The target is a CdiI immunity protein domain-containing protein from Alphaproteobacteria, possibly a single domain of it.

Target sequence: MRASPEFLKFGRWFMQDISGGAPTLDEMYDFVLNLFRGEERVRLRQFIDRALREASDETLKGLWKETDADIYFPTAQDLRAFLTGARDRL

Starting antibody Fv, numbered sequentially along each chain: VH: EVQLVESGGGLVQPGGSLRLSCVASGLSIDGKTFSWVRQAPGKGLEWVSAISTIGDKTYYSDSVKGRFTISRDSSMNTLYLQMDSLRVEDTAVYFCARIVFSLDFFGIRFKPFFDYWGQGTLVTVSS VL: QSVVTQPPSVSAAPGQKVTISCSGGSFGDDDFYVSWYQQLPGTAPKLLIYDSSQRYSGIPDRFSGSKSGTSATLDITGLQTGDEADYYCGTSDKSTSADVFGGGTKLTVL

Modelled complex:
Amino acid sequence: MRASPEFLKFGRWFMQDISGGAPTLDEMYDFVLNLFRGEERVRLRQFIDRALREASDETLKGLWKETDADIYFPTAQDLRAFLTGARDRL
Amino acid sequence: EVQLVESGGGLVQPGGSLRLSCVASGLSIDGKTFSWVRQAPGKGLEWVSAISTIGDKTYYSDSVKGRFTISRDSSMNTLYLQMDSLRVEDTAVYFCARIVFSLDFFGIRFKPFFDYWGQGTLVTVSS
Amino acid sequence: QSVVTQPPSVSAAPGQKVTISCSGGSFGDDDFYVSWYQQLPGTAPKLLIYDSSQRYSGIPDRFSGSKSGTSATLDITGLQTGDEADYYCGTSDKSTSADVFGGGTKLTVL
Repeated sequence: MRASPEFLKFGRWFMQDISGGAPTLDEMYDFVLNLFRGEERVRLRQFIDRALREASDETLKGLWKETDADIYFPTAQDLRAFLTGARDRL
Repeated sequence: EVQLVESGGGLVQPGGSLRLSCVASGLSIDGKTFSWVRQAPGKGLEWVSAISTIGDKTYYSDSVKGRFTISRDSSMNTLYLQMDSLRVEDTAVYFCARIVFSLDFFGIRFKPFFDYWGQGTLVTVSS
Repeated sequence: QSVVTQPPSVSAAPGQKVTISCSGGSFGDDDFYVSWYQQLPGTAPKLLIYDSSQRYSGIPDRFSGSKSGTSATLDITGLQTGDEADYYCGTSDKSTSADVFGGGTKLTVL
């Protein structure tokens, strides 16, 4: 399974600052997910939903690594919970 | 492929100045956080400075505060370390490194570490 | 002196196991998390482990990390001559946003 263009864009836009003055997780979701409209939003939701159903933990970590995001997850469970939160808001 | 390439090192006398550059390729520096980390000959790693995602906040170790200035230029995809009032103890290889974060989702906690490192540039401060 | 302490050196024979410790005695138990870096002679540091126990992409499973309270360890099994390097633990002081490294541990494979 390869990351879709929408998934790459999704991961790219998550930003965290070193100061610890980050927005809440809900605010991060709102900021990033509002960049996706129409068919792009549908394709993102469909990809995340398929990845959560079909990808192994190792495959899912690989998909997230493909985004080159500056956010890492200590466990696959954290990553799955994070992606579930995004999907449910789409 | 992501690369970070440092340059600008050299020999300088105590009290002198140098500006180091770190050019990124395969990665935009916009929206990313970075550090300078140094290593004196035969010694360990020492964190020097960090710069926030848009450059609005800068951080310095006590050993360099007031003498060094970290900055970024998005148009050149480059980080800088301006080093003034150099001392012999500033002699080191200087690395730039990208700061990234582990998100403890259930604890809502971000834990920083370094994933990409440059090869380093040598600064020698000697009379 | 570093607020994070490592032994200056460790050694073992090829094929054996070695453990490198990292102590953050001044941190609270819940505030102490480490990353581990390998530095081969003449090269830049390379990330091995983040968040105390998570292997970075491409790192073989013979490298593993763990944490208990303010003590963390890097375990290397099946030692190879190519593992001979300096190893650093790093952590962050949340109050200052400063990163801190241990003094490093030189691994010799005999």

All structures and outcomes described here were predicted by computation, and none was measured experimentally.

Trial 1 changed heavy-chain Thr53 to Gln in CDR-H2, where the threonine had rested against target Asp17 and hydrogen-bonded to it. Predicted affinity increased, and the variant became the best design so far. The glutamine lay against target Met15 and hydrogen-bonded to the backbone of Gln16, while heavy-chain Tyr59 picked up a bond to target Asp17. The longer side chain probably reached more of this target loop.

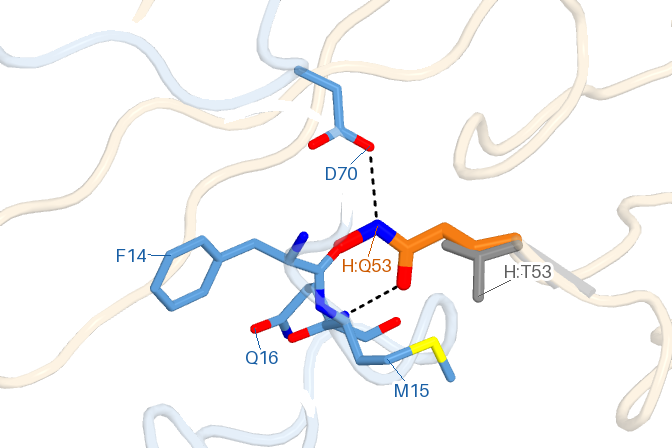
Heavy-chain Thr53 to Gln near target Met15 and Gln16, with the old side chain in gray, the new one in orange and target residues in blue. Only one of the repeated predictions is pictured each time, with dashes for its possible hydrogen bonds; only those that persist from model to model count as bonds in the text.

Trial 2 changed heavy-chain Lys32 to Asp in CDR-H1. The lysine had donated a hydrogen bond to the backbone of target Asp68. The variant was predicted to bind far worse and was dropped. It could not be placed reliably on the target, but aspartate cannot donate that bond and would likely be repelled by target Asp68 and Asp70.

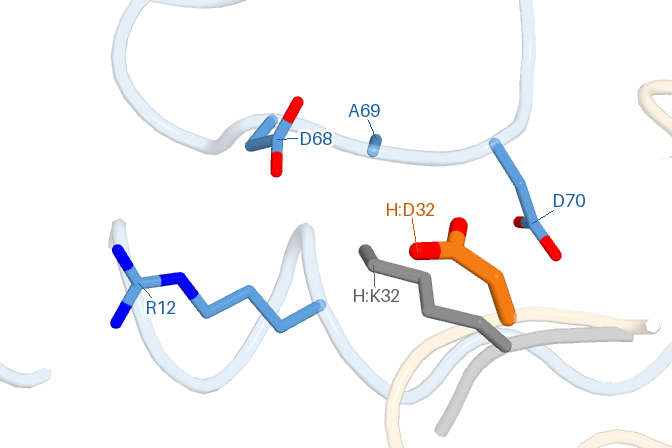
Heavy-chain Lys32 to Asp, laid onto the earlier pose near target Arg12, Asp68 and Asp70.

Trial 3 combined heavy-chain Gly31 to Asp with Phe101 to Pro. The glycine had grazed target Arg12, Trp13 and Asp70. The phenylalanine, in CDR-H3, had contacted target Gln16, Ile18 and Ile71 and formed backbone-to-backbone hydrogen bonds with Asp70 and Tyr72. The predicted effect was strongly negative, and neither replacement was kept. No dependable complex emerged. Proline lacks a backbone NH and could have broken the pairing, although the aspartate may have contributed.

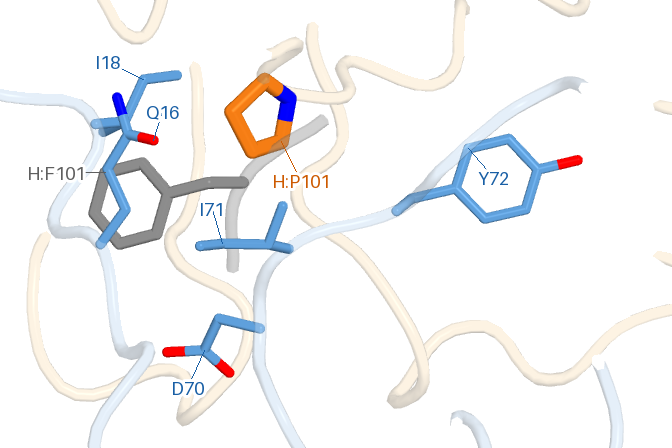
Heavy-chain Phe101 to Pro near target Gln16, Asp70 and Tyr72.

Trial 4 made two CDR-H3 replacements, heavy-chain Phe106 to His and Phe113 to Trp. The first ring had rested on helical target residues Gln77, Asp78 and Ala81, and the second on target Tyr72. The variant was expected to be a weaker binder and was set aside. Its pose was uncertain, so either histidine's polarity or tryptophan's bulk might have been responsible.

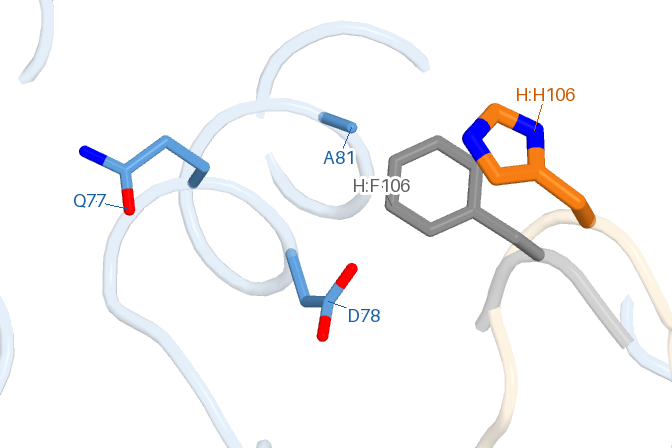
Heavy-chain Phe106 to His near target Gln77, Asp78 and Ala81.

Trial 5 paired heavy-chain Leu27 to His with Lys32 to Arg. The leucine had only brushed target Asp68, whose backbone the lysine bonded. The pair was predicted to be advantageous and was carried forward. The histidine hydrogen-bonded to target Asp68, while the arginine kept the backbone bond and added salt bridges to Asp68 and Asp70. Together they plausibly suited this acidic loop well enough to offset the arginine's closeness to positively charged target Arg12.

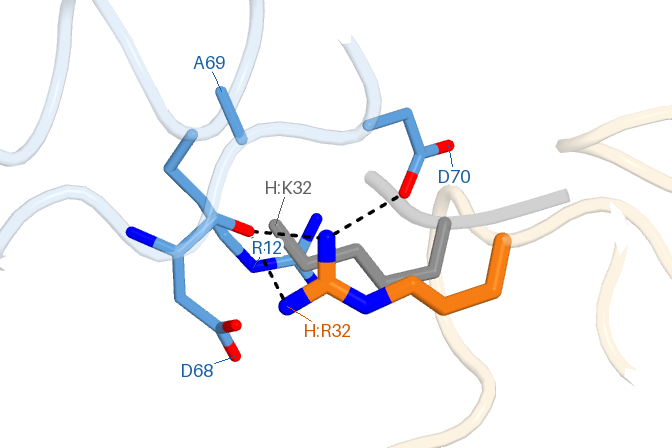
Heavy-chain Lys32 to Arg near target Arg12, Asp68 and Asp70.

Trial 6 changed heavy-chain Phe105 to Tyr. This CDR-H3 residue had sat against target Leu25, Asp78, Ala81 and Phe82, with its backbone hydrogen-bonded to Asp78. Predicted affinity was essentially unchanged, so the best design so far stood. Tyrosine reproduced the same contacts, suggesting that this helical surface had room for the hydroxyl but gained little from it.

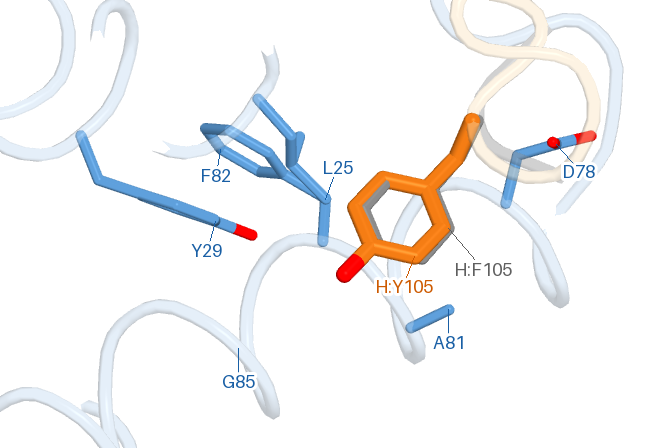
Heavy-chain Phe105 to Tyr near target Leu25, Asp78, Ala81 and Phe82.

Trial 7 combined heavy-chain Gly55 to Arg with Leu103 to Phe. The glycine, in CDR-H2, had no lasting target contact. The leucine, in CDR-H3, had touched target Ile71 and Phe73 and paired its backbone with Tyr72. The variant was predicted to bind better and became the best design so far. The arginine found no stable partner, and the phenylalanine retained the leucine's contacts, while heavy-chain Ser52 and Ile54 gained contact with target Asp17. The larger ring may have filled its hydrophobic site more fully, or the arginine may have complemented the acidic target from a distance.

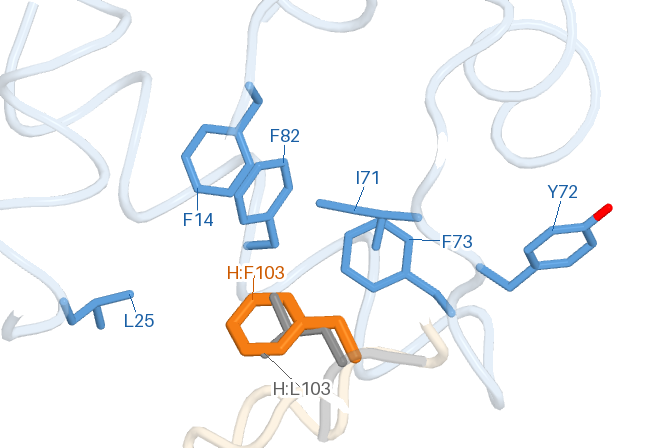
Heavy-chain Leu103 to Phe near target Ile71, Tyr72 and Phe73.

Trial 8 introduced heavy-chain Gly31 to Leu, Gln53 to Asp and Ile54 to Glu. The glycine had lightly touched target Arg12, Trp13 and Asp70, the glutamine had by now only skimmed target Gln16, and the isoleucine had lain against target Met15, Asp17 and Phe31. Predicted affinity decreased, and all three were discarded. The leucine reached target Trp13 and Met15, but the aspartate sat near the like charge of target Asp70, and the glutamate lay on nonpolar target Met15 and Phe31. Poorly placed negative charge was a likely cost.

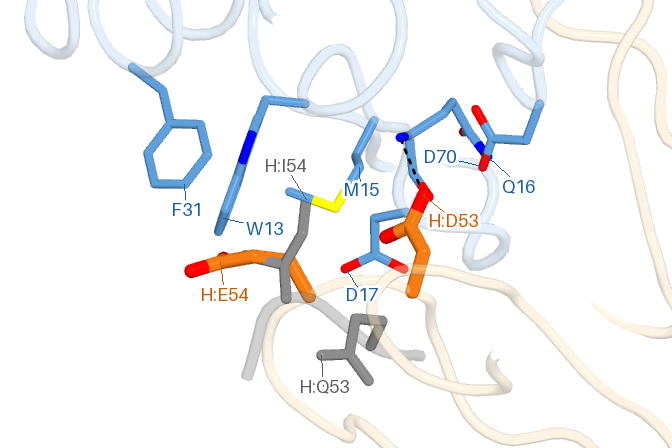
Heavy-chain Gln53 to Asp and Ile54 to Glu near target Met15, Asp17, Phe31 and Asp70.

Trial 9 changed heavy-chain Phe101 to Trp and Phe110 to Asn. The first had contacted target Gln16 while pairing with the Asp70 and Tyr72 backbone, and the second had covered target Met28 and Ile71. The combination was predicted to be severely damaging and was not retained. Without a trustworthy pose, crowding by tryptophan and loss of hydrophobic cover with asparagine both remained possible causes.

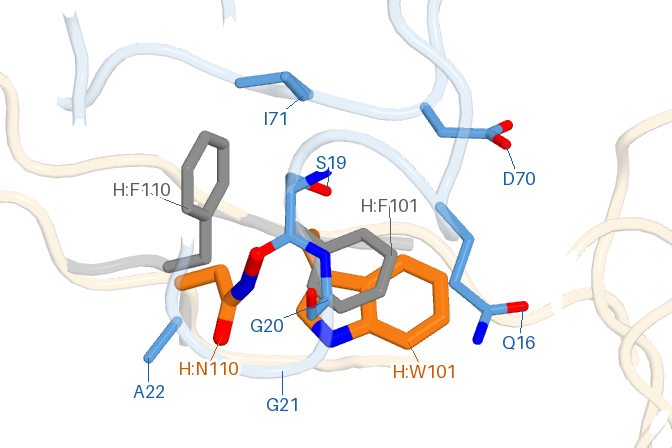
Heavy-chain Phe101 to Trp and Phe110 to Asn near target Gln16, Asp70 and Ile71.

Trial 10 joined heavy-chain Arg32 to Asn with Phe101 to Tyr. The arginine had formed a salt bridge and a backbone bond with target Asp68, close to Arg12, and the phenylalanine had touched target Gln16, Asp70 and Tyr72. The pair was predicted to be tolerated, with no clear gain, and was not adopted. Tyrosine preserved the ring's contacts and the backbone pairing, whereas asparagine merely grazed target Asp70. Read alongside trial 2, this suggested that avoiding negative charge at heavy-chain position 32 mattered more than keeping a salt bridge.

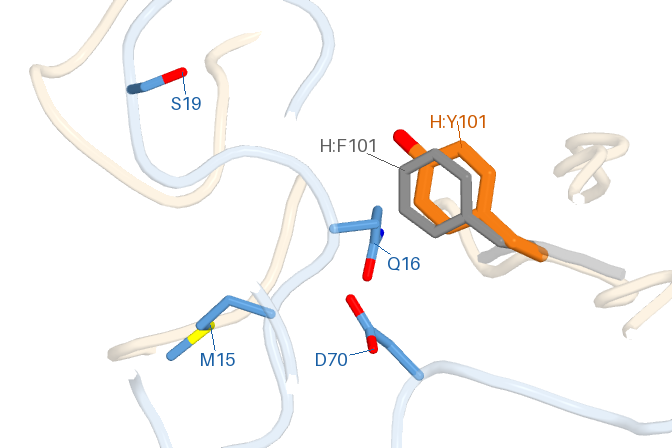
Heavy-chain Phe101 to Tyr near target Met15, Gln16 and Asp70.

Trial 11 combined heavy-chain Ile54 to Val, Phe110 to Tyr and Phe113 to Glu. The isoleucine had contacted target Met15, Asp17 and Phe31, the first ring target Met28 and Ile71, and the second target Tyr72. The variant was expected to be a much weaker binder and was dropped. Its placement was unresolved. Exchanging a ring for a charge was the most drastic change chemically, but this trial alone could not assign the loss.

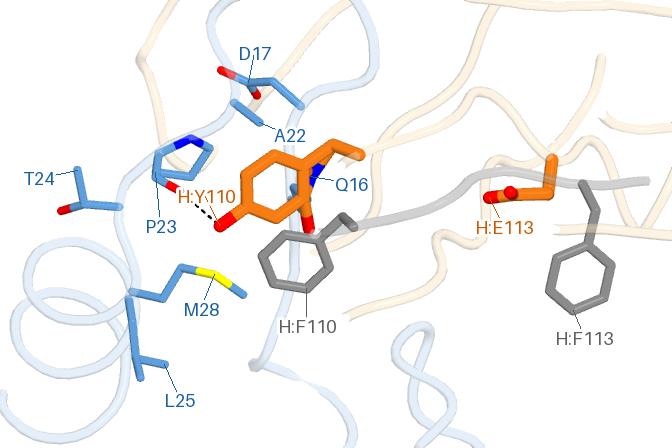
Heavy-chain Phe110 to Tyr and Phe113 to Glu, shown with target Gln16, Leu25 and Met28.

Trial 12 made heavy-chain Gly31 to Asp, Phe101 to Tyr and Phe105 to Tyr. The glycine had bordered target Arg12, Trp13 and Asp70, while the rings had rested on target Gln16 and on the helical patch around Ala81, respectively. The predicted effect was negative, leaving the best design so far in place. Both tyrosines kept their contacts, and the first added a hydrogen bond to target Gln16. The aspartate formed a salt bridge with target Arg12, but heavy-chain Asp30 lost its backbone bond to that residue. Since each tyrosine had appeared tolerated earlier, the aspartate was the likelier culprit, perhaps by restricting a loop that needed glycine's flexibility.

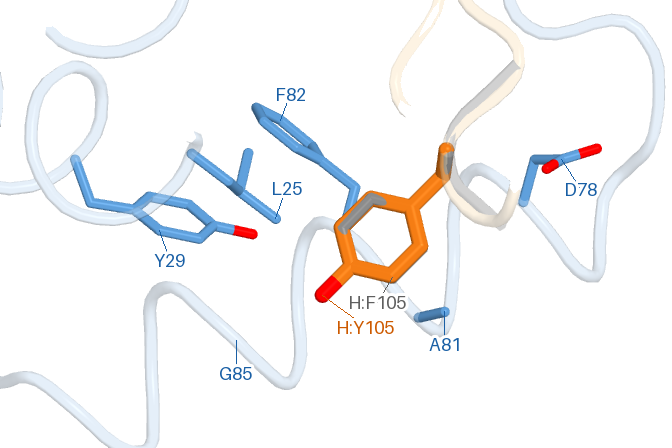
Heavy-chain Phe105 to Tyr beside target Leu25, Ala81 and Phe82.

Trial 13 paired heavy-chain Val100 to Gly with Phe103 to Leu. The valine had rested on target Asp70 and Tyr72, and the phenylalanine on target Ile71 and Phe73. Predicted affinity decreased sharply, and the pair was rejected. Leucine kept the same partners and the backbone pairing with target Tyr72, but glycine hardly reached the valine's former neighbors. Leucine had served in earlier designs, so losing valine's bulk and backbone restraint probably explained much of the drop.

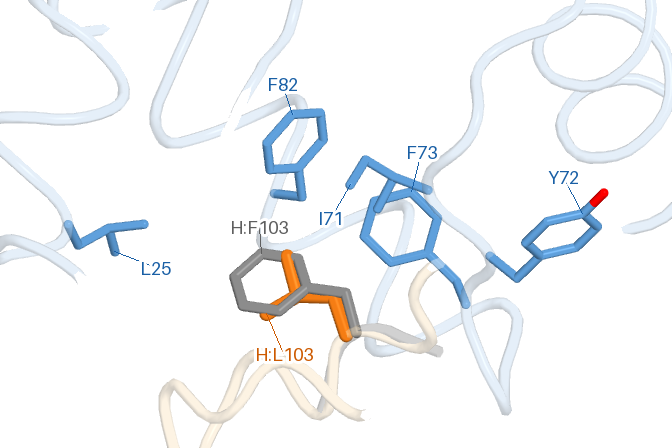
Heavy-chain Phe103 to Leu near target Ile71, Phe73 and Phe82.

Trial 14 changed only heavy-chain Phe113 to Glu, at the ring that had lain against target Tyr72. The replacement was predicted to be highly damaging and was discarded. No reliable pose was found, but glutamate presumably could not substitute for the aromatic contact. This replacement alone could therefore have accounted for the result of trial 11.

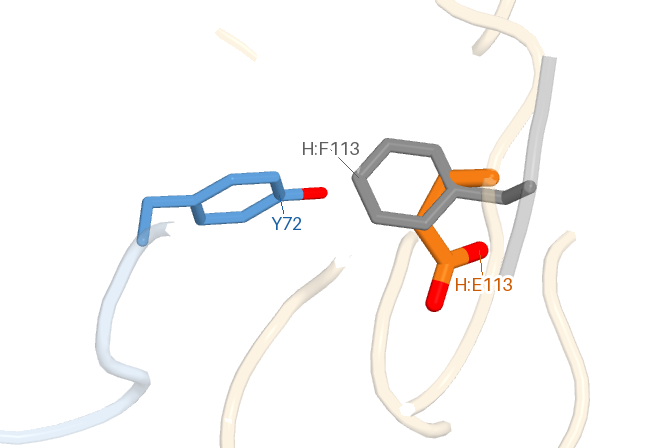
Heavy-chain Phe113 to Glu beside target Tyr72.

Trial 15 combined heavy-chain Asp56 to Ile with Phe110 to Leu. The aspartate, in CDR-H2, had no persistent target contact, while the phenylalanine had covered target Met28 and Ile71. The variant was predicted to bind about as well and was not carried forward. The isoleucine also stayed off the target. The leucine contacted target Gln16 instead, and heavy-chain Phe103 extended to target Phe14 and Met28, possibly compensating for the missing ring.

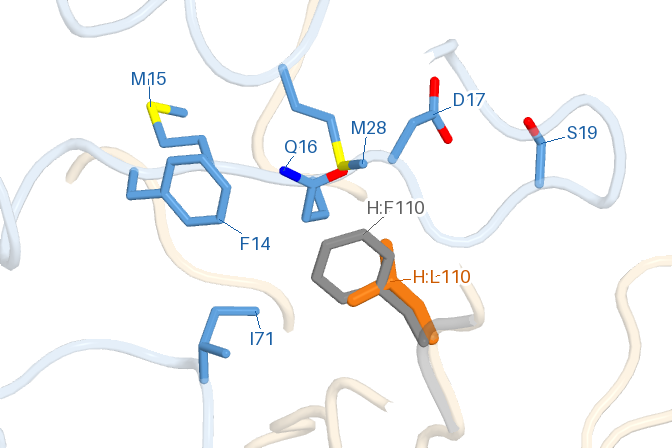
Heavy-chain Phe110 to Leu near target Gln16, Met28 and Ile71.

Trial 16 introduced heavy-chain Phe101 to Tyr and Phe105 to Tyr with light-chain Gln54 to Tyr. The rings had contacted target Gln16 and the Leu25, Asp78, Ala81 and Phe82 patch, respectively, and the glutamine, in CDR-L2, had just grazed target Pro74. Predicted affinity increased, and all three were kept. The heavy-chain tyrosines held their side-chain contacts, although Tyr105 lost its backbone bond to target Asp78. The light-chain tyrosine settled against target Pro74. Aromatic rings often stack well on proline, making this a plausible source of the gain, though it was never tested alone.

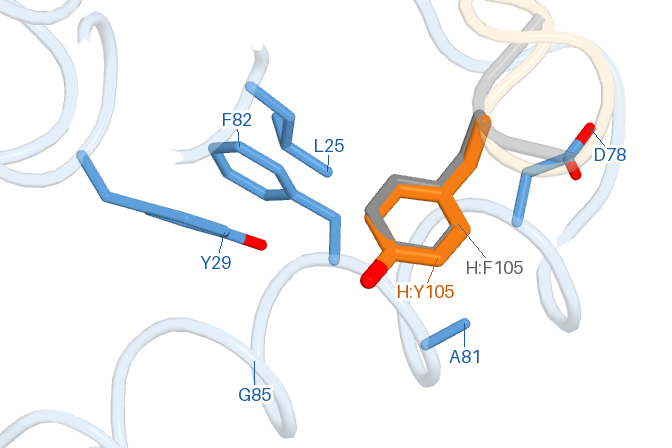
Heavy-chain Phe105 to Tyr with target Leu25, Asp78, Ala81 and Phe82.

The design from trial 16 was the best overall and was predicted to bind far better than the starting antibody. It carried heavy-chain His27, Arg32, Gln53, Arg55, Tyr101, Phe103 and Tyr105, together with light-chain Tyr54.

Final sequence: VH: EVQLVESGGGLVQPGGSLRLSCVASGHSIDGRTFSWVRQAPGKGLEWVSAISQIRDKTYYSDSVKGRFTISRDSSMNTLYLQMDSLRVEDTAVYFCARIVYSFDYFGIRFKPFFDYWGQGTLVTVSS VL: QSVVTQPPSVSAAPGQKVTISCSGGSFGDDDFYVSWYQQLPGTAPKLLIYDSSYRYSGIPDRFSGSKSGTSATLDITGLQTGDEADYYCGTSDKSTSADVFGGGTKLTVL

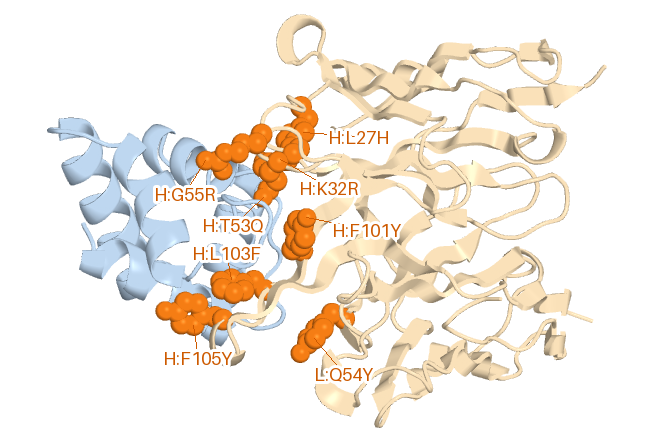
The whole final complex, with the target in pale blue, the binder in pale orange and side chains that differ from the start as orange spheres.

Overall, the predictions favored a CDR-H3 whose backbone paired with target Asp70 and Tyr72 through heavy-chain positions 101 and 103, with Phe or Tyr at 101 and Phe at 103. Around target Tyr72, they favored keeping heavy-chain Val100 and Phe113 and light-chain Tyr50 and Tyr56, with light-chain Tyr54 on neighboring target Pro74. The helical surface of target Leu25, Ala81 and Phe82 suited Phe or Tyr at heavy-chain 105, alongside Phe106, while heavy-chain 110 accepted Phe or Leu.

Near the acidic target Asp68 and Asp70, the predictions favored neutral or positive hydrogen-bond donors, such as heavy-chain His27, Arg32 and Gln53, with nonpolar heavy-chain Ile54 against target Met15 and Phe31. They argued most clearly against Asp at heavy-chain 32 and Glu at 113. Less certainly, because these came only in combinations, they disfavored acids at heavy-chain 53 and 54, replacing Gly31, Gly at 100, Pro or Trp at 101, His at 106, Asn at 110 and Trp at 113.